Mutations in a minibinder against a bacterial N-acetyltransferase domain-containing protein

The surface covered by the binder comprised the ends of two helices, parts of neighbouring strands and an exposed loop bearing acidic side chains and a proline. It belonged to a bacterial N-acetyltransferase domain-containing protein, and the binder was a helical miniprotein of 91 residues. All structures were predicted, and every effect came from comparing the computed interfaces, with nothing measured experimentally.

Target sequence: MSSNDIYIFKSERLGFRDWLESDIDKLASINTDPDVMKFFPATQSMERTKQFVRRMQDLLQERGFCYFAVEELDTKEFIGFIGLSIQSFESDFTPCVDIGWRLDIKKWYKGFATEGARRCIAYAFKDLKLKSINAIAPIVNAASVNVMQKIGMKEVKIFNHPLLESNEMLRECVLYEILDNQ

Starting binder sequence: MSIEEEKEEAVAEAVRLIEETGDAKEAKRKAKHFAFMIGLFLFQKLGKKRSKGNREEFKKYERAMIEELKERLEERGLKELADFLRELLEQ

Co-folded model of the target and the binder:
Amino acid sequence: MSSNDIYIFKSERLGFRDWLESDIDKLASINTDPDVMKFFPATQSMERTKQFVRRMQDLLQERGFCYFAVEELDTKEFIGFIGLSIQSFESDFTPCVDIGWRLDIKKWYKGFATEGARRCIAYAFKDLKLKSINAIAPIVNAASVNVMQKIGMKEVKIFNHPLLESNEMLRECVLYEILDNQ
Amino acid sequence: MSIEEEKEEAVAEAVRLIEETGDAKEAKRKAKHFAFMIGLFLFQKLGKKRSKGNREEFKKYERAMIEELKERLEERGLKELADFLRELLEQ
């Protein structure tokens, strides 16, 4: 029983694990959905999706965190990712650890992003001993900003994202922060 | 509590957690992670923040923490772990 548990940790309804080869096609399907990708500069090719998965596997091995592959526990269905990564683009607040999520559209409006993000914050503060976490989204991404507010993060500033300068809709981003208040 | 006191508490906690780890590979991963985590904390509190050059500025903090953890682990007789951290500094 315990030796077969593939989850690094769980929330009430979600299991968080390392990425599997079988996840690649499923994530690729999510990454081509125009509703899911509405606030990203482009949909992502199969090749970019494979590279992302490899980067997350490497990050997990090196640091003990990544944007985790997430399953719904009741169905064992892969639903997307929720987790932590390092943002290293040049700015006056990076490098930093961020929290992010991207879920299959069929799993939206069930509170999964909020539930999973809260659990990842607890993992980050208690298990990883991180002192702070940021979140970044285009200011127009109201759904993601709402999740940031629900999980107790506070707005720090609005900034123009240096990797999105040519995209007028997306370049204006908000920076949120939550601190470990031990 | 001052930033220095908070750093000292974090380092002491990191050393205890590394020492409790029986598996050598996991202890090394934790040592590397805690140097990163404490270095990031200090960079965020004390580093000069700019639009450019923050990666290099952060690396100075991370390397300083690798050095400090190496010294603390040497003091506790954890030579293999200290040697691992020394090798990271040489890369």

The first trial made M37V and F43Y in the binder's second helix, where Met37 lay against target Lys129, Leu130 and Lys131, and Phe43 against target Pro95. Predicted binding was essentially unchanged, and the starting design was retained. Val37 reached only Leu130 and Tyr43 grazed target Thr94 and Pro95, suggesting that methionine's longer reach was dispensable.

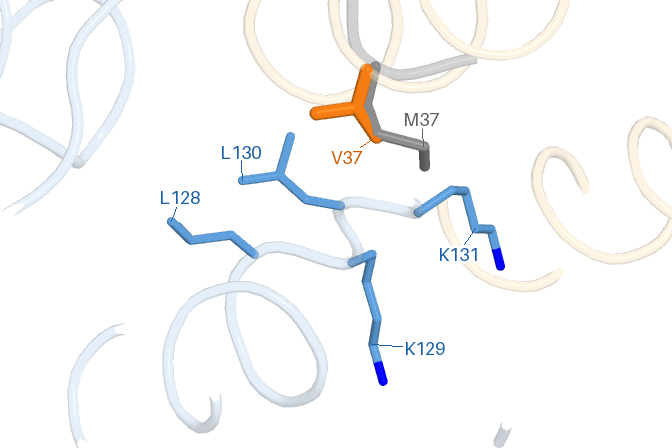
M37V, with the old side chain in gray, the new one in orange and target Leu128, Lys129, Leu130 and Lys131 in blue. These views use one predicted model apiece and draw its polar contacts as dashes; some don't hold up in repeat predictions, and the text doesn't count them.

Q44I and R55T replaced residues that hydrogen-bonded to the target backbone, Gln44 at Pro95 and Arg55 at Ser88. The result was a large predicted loss, and the variant could not be placed on the target with confidence. Isoleucine has no polar side-chain group and threonine is much shorter than arginine, so both bonds may have become impossible.

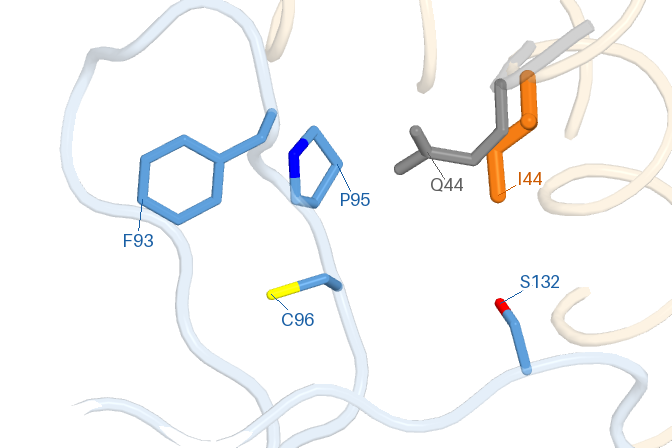
Q44I beside target Phe93, Pro95, Cys96 and Ser132.

The third trial combined L17K and L40Y, at leucines that rested on target Lys129 and Pro95, respectively. This variant was a far poorer predicted binder than the start, with no reliable bound arrangement. Repulsion between the lysines or crowding by the larger tyrosine could have been responsible.

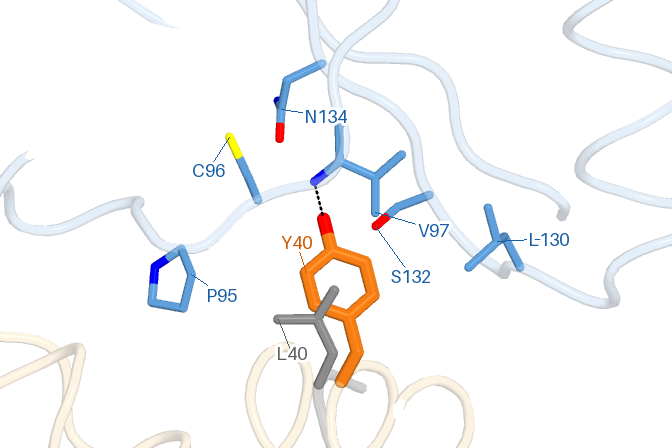
L40Y with nearby target residues, including Pro95, Val97 and Leu130.

K49N and N54H followed. Binder Lys49 touched target Asp92, while Asn54, in the third helix, hydrogen-bonded to the backbone of target Ser91 and Thr94. The pair was predicted to be harmful. Asn49 made no stable contact, and His54 lay against Ser91 and Asp92, keeping the Ser91 bond but not the one to Thr94. Binder Ser51 also lost its backbone bond to Ser91, so a looser hold on the target loop was a plausible cause.

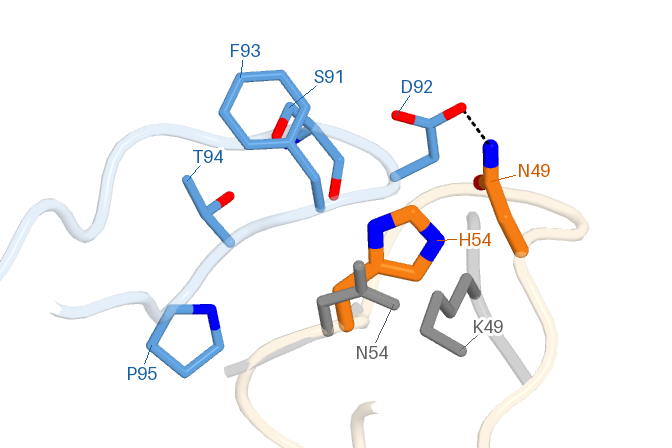
N54H and K49N along the target loop from Ser91 to Pro95.

The fifth trial introduced K32N and S51Q. Lys32 formed a salt bridge with target Glu62, and Ser51 paired backbone to backbone with target Ser91. The variant was a better predicted binder and became the best design so far. Asn32 hydrogen-bonded to target Arg63 through both its side chain and its backbone, Gln51 kept the Ser91 pairing, and binder Arg29 came to rest on target Gln61. A neutral amide may have suited the neighbourhood of Arg63 better than a positive charge, although neither mutation was tested alone.

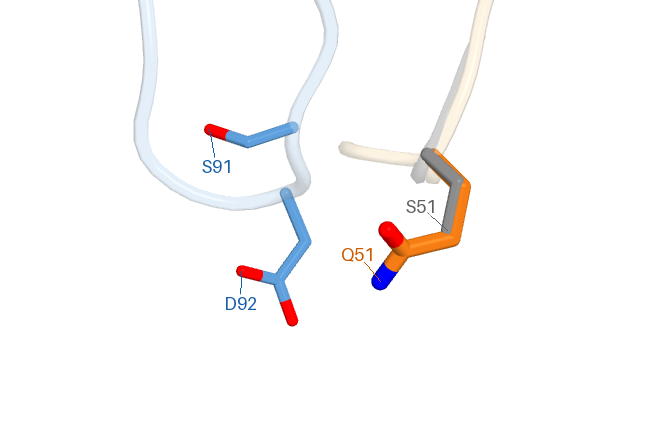
S51Q next to target Ser91 and Asp92.

On this new background, N32E and Q44L changed the asparagine bonded to target Arg63 and a glutamine that now only brushed target Pro95, Cys96 and Ser132. A large predicted loss followed, with no trustworthy placement of the binder. Glu32 might have been repelled by target Glu62, and position 44 had again lost its polar group.

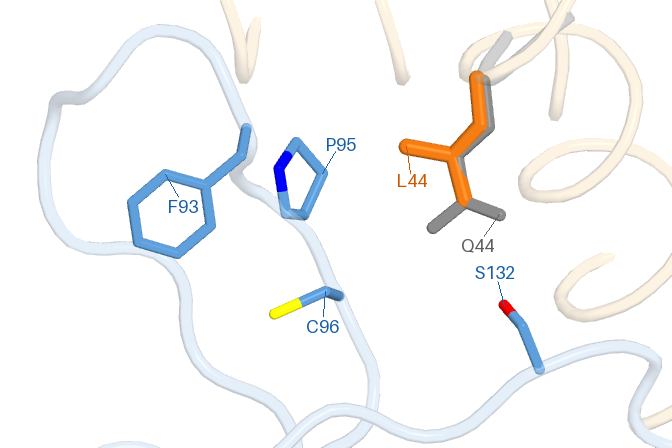
Q44L, laid onto the earlier design's pose, near target Phe93, Pro95, Cys96 and Ser132.

The seventh trial paired F43Y with N54S, altering the ring on target Pro95 and the amide bonded to the backbone of target Ser91 and Thr94. The mutations were predicted to be harmless but offered no advantage and were not kept. Tyr43 stayed on Pro95 and bonded to the Thr94 backbone. Ser54 preserved the asparagine's bonds and added bonding to target Glu90, while binder Gln51 lost its Ser91 pairing. These changes may have offset one another.

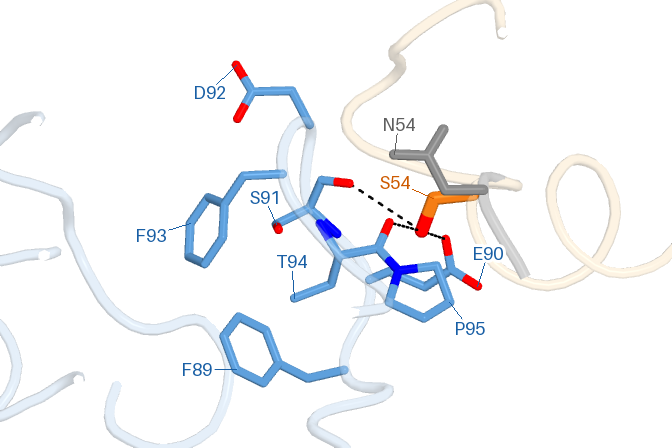
N54S against the target loop from Phe89 to Pro95.

Q44V and N54R came next, at the glutamine lightly touching target Pro95, Cys96 and Ser132 and the asparagine bonded to target Ser91 and Thr94. Together they were predicted to be very harmful. Val44 had no persistent contact and binder Gln51 lost its backbone bond, although Arg54 bonded to the backbone of target Ser91, Asp92 and Thr94. Isoleucine, leucine and valine at position 44 had now each accompanied a large loss, which pointed to a preference for glutamine, though each came with another mutation.

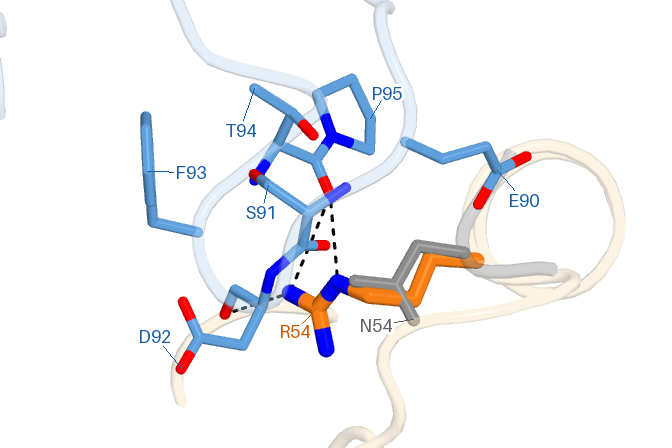
N54R with target residues Glu90 through Pro95.

In the ninth trial, F43I and F58M replaced two phenylalanines that lay against target Pro95. The variant was a much poorer predicted binder than the best design so far. Both new side chains still reached the proline, but binder Phe36 lost target Val97 and Gln51 lost its bond to target Ser91. Aromatic faces stack favorably on proline rings, and the replacements probably reproduced that fit poorly.

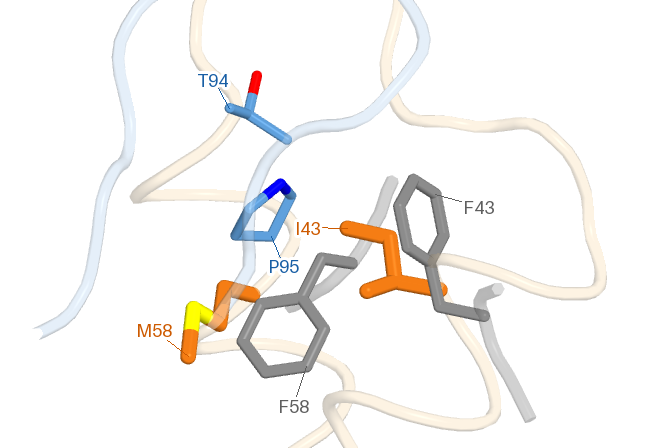
F58M and F43I around target Thr94 and Pro95.

N32G and H33Y changed adjacent residues of the second helix. Asn32 bonded to target Arg63, while His33 sat among target Arg63, Phe65 and Leu128 and bonded to the backbones of Arg63 and Leu128. This trial gave a predicted loss. Tyr33 retained the packing and the Leu128 bond, but Gly32 hardly reached Arg63, and binder Phe34 and Met37 lost contact with target Lys129. The disappearance of hydrogen bonding to Arg63 from both positions was a likely contributor.

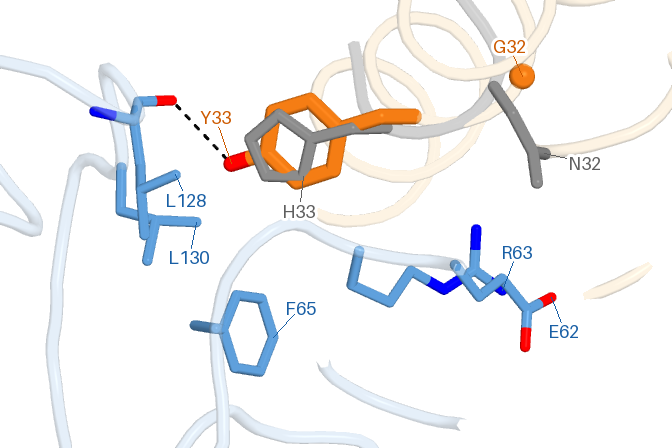
H33Y and N32G near target Glu62, Arg63, Phe65, Leu128 and Leu130.

The eleventh trial made L17H and R29K, where Leu17 leaned on target Lys129 and Arg29 on target Gln61. The variant was a poorer predicted binder. Lys29 still met Gln61, but His17 only skimmed Lys129, and binder Glu13 no longer packed there. Binder Asn32 exchanged its backbone bond to target Arg63 for a bond to the target's Glu62 backbone, and Phe36 gained target Phe65. Thinner packing around Lys129 may have outweighed the additions.

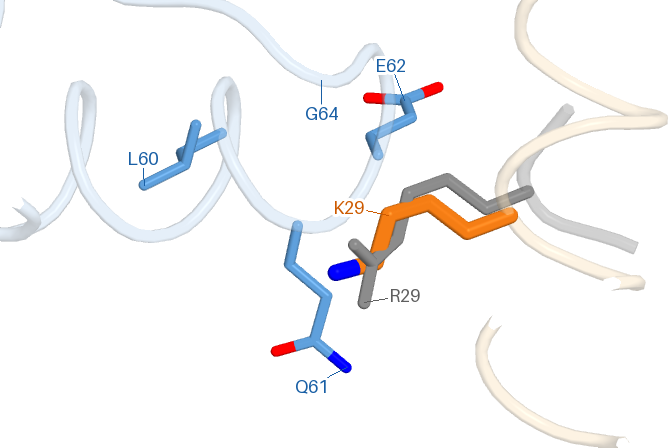
R29K beside target Leu60, Gln61, Glu62 and Gly64.

R29K was then combined with Q51S, changing the arginine on target Gln61 and restoring the original serine opposite target Ser91. The combination was predicted to be harmful. Ser51 kept the backbone pairing and binder Phe36 gained target Phe65, while Lys29 made only glancing contact with target Gln61 and Glu62. These small shifts did not clearly explain the loss.

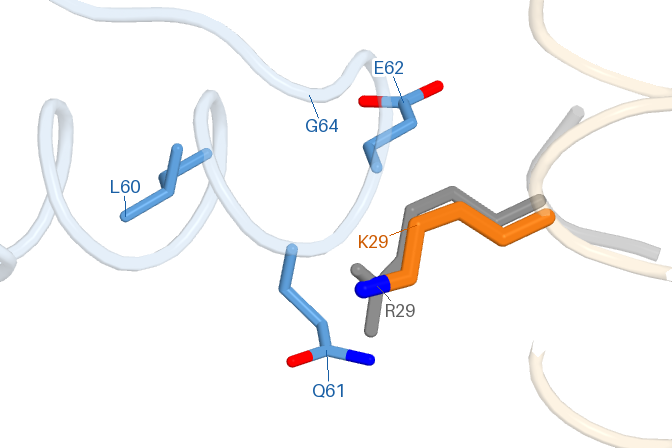
R29K with target Leu60, Gln61, Glu62 and Gly64.

The thirteenth trial joined R29K to F34L, at residues touching target Gln61 and Lys129, respectively. Here the predicted loss was large. Lys29 scarcely reached Gln61, and Leu34 had no stable target contact. Binder Glu13 and Phe36 lost their packing on target Lys129 and Val97, respectively, and Asn32 lost its backbone bond to target Arg63. Because the other R29K variants suffered less, removal of the Phe34 ring probably added to the damage.

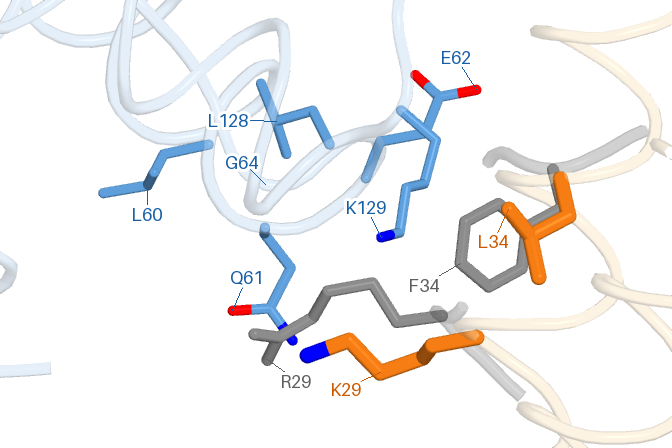
R29K and F34L with target residues including Gln61, Glu62, Leu128 and Lys129.

H33Q and F36Y altered the histidine nestled against target Arg63, Phe65 and Leu128 and the phenylalanine covering target Arg63, Ile86 and Val97. A far poorer predicted binder resulted. Gln33 touched only Arg63 and lacked the histidine's hydrogen bonds, Tyr36 lost Val97, and binder Glu13, Arg29 and Asn32 also lost contacts. Glutamine probably filled the site less well than a ring, and a hydroxyl may have been unwelcome on the nonpolar patch.

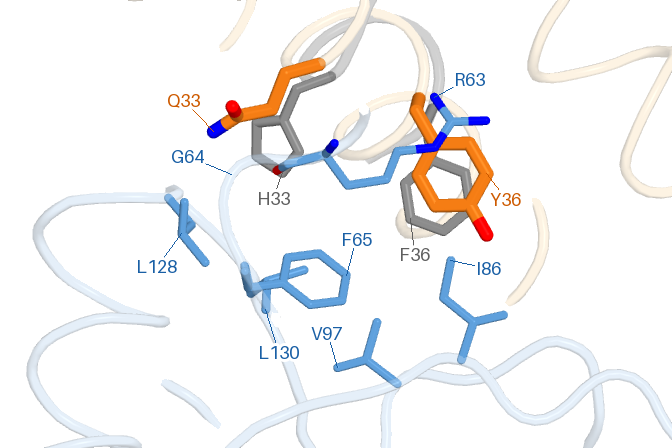
H33Q and F36Y among target residues including Arg63, Phe65, Ile86, Val97 and Leu128.

The fifteenth trial made K48R in a binder loop and E57R in the third helix, where neither original residue had a stable target contact. It produced a predicted gain, and both mutations were carried forward. Arg48 lay against target Asp92 and Phe93 and bonded to the Phe93 backbone, while Arg57 made no lasting contact. Binder Phe36 gained target Phe65 and Phe43 gained target Thr94, whereas binder Leu40, Gln51 and Asn54 gave up contacts with the target loop. The new Arg48 contacts offered one explanation, but E57R also made the binder more positive, which could suit that acidic loop.

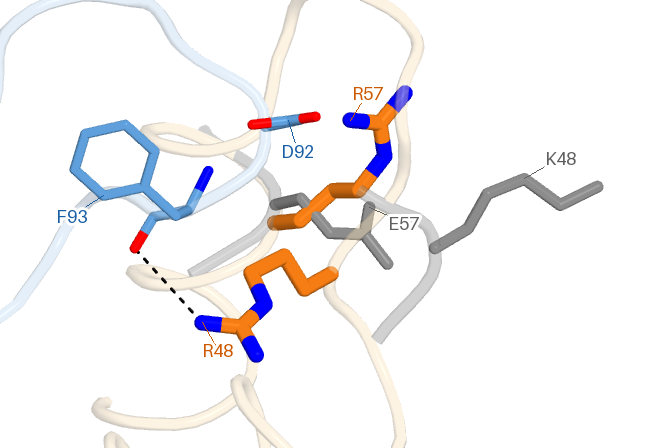
K48R and E57R with target Asp92 and Phe93.

R29Q and M37A were made on that design, in which Arg29 touched target Gln61 and Glu62 and Met37 touched target Lys129 and Leu130. The pair was predicted to be helpful and was kept. Gln29 hydrogen-bonded to the backbone of target Leu60 and Gln61 and fitted against Gln61, Arg63 and Gly64. Ala37 made only faint contact, while binder His33 gained target Leu130. The amide may have capped the end of the target helix in a way that arginine and lysine had not, and alanine may have left room for His33.

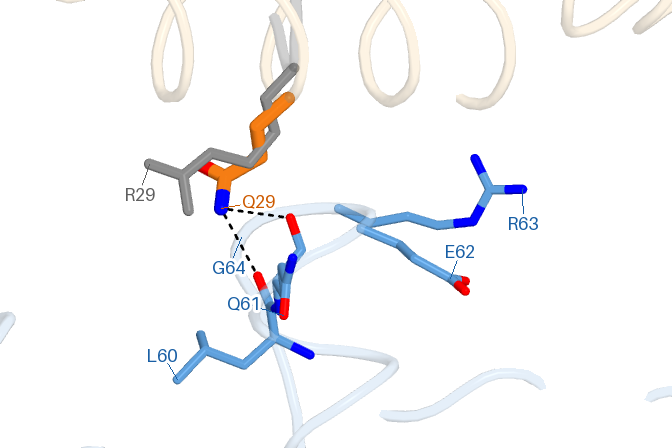
R29Q beside target residues Leu60 through Gly64.

This last variant was the best overall and a far better predicted binder than the start, with a confidently modelled interface. It carried R29Q, K32N, M37A, K48R, S51Q and E57R.

Final binder sequence: MSIEEEKEEAVAEAVRLIEETGDAKEAKQKANHFAFAIGLFLFQKLGRKRQKGNRERFKKYERAMIEELKERLEERGLKELADFLRELLEQ

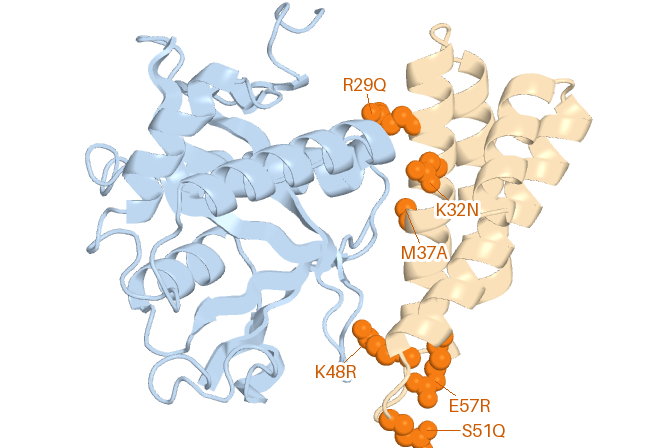
The final complex, with the target in pale blue, the binder in pale orange and side chains that differ from the start as orange spheres.

Because mutations always came in pairs, preferences at single positions remained inferences. The predictions favored neutral amides at binder positions 29 and 32, hydrogen-bonding to the target helix end from Leu60 to Arg63. They favored rings in the middle of the interface: His33 against target Phe65, Leu128 and Leu130, Phe36 over target Ile86 and Val97, and aromatic residues at 43 and 58 on target Pro95. Binder Glu13, Leu17 and Phe34 surrounded target Lys129 with an opposite charge and nonpolar packing. Along the target's acidic loop and nearby Ser132, the favored binder residues were polar, namely Gln44, Arg48, Arg55 and a small hydrogen-bonding residue such as asparagine or serine at 54. Position 37 tolerated a small side chain, and position 43 a tyrosine. The predictions argued against aliphatic residues at 44, lysine at 29, polar residues at 17, bulky residues at 54, and replacing His33 or stripping the interface of its aromatic rings.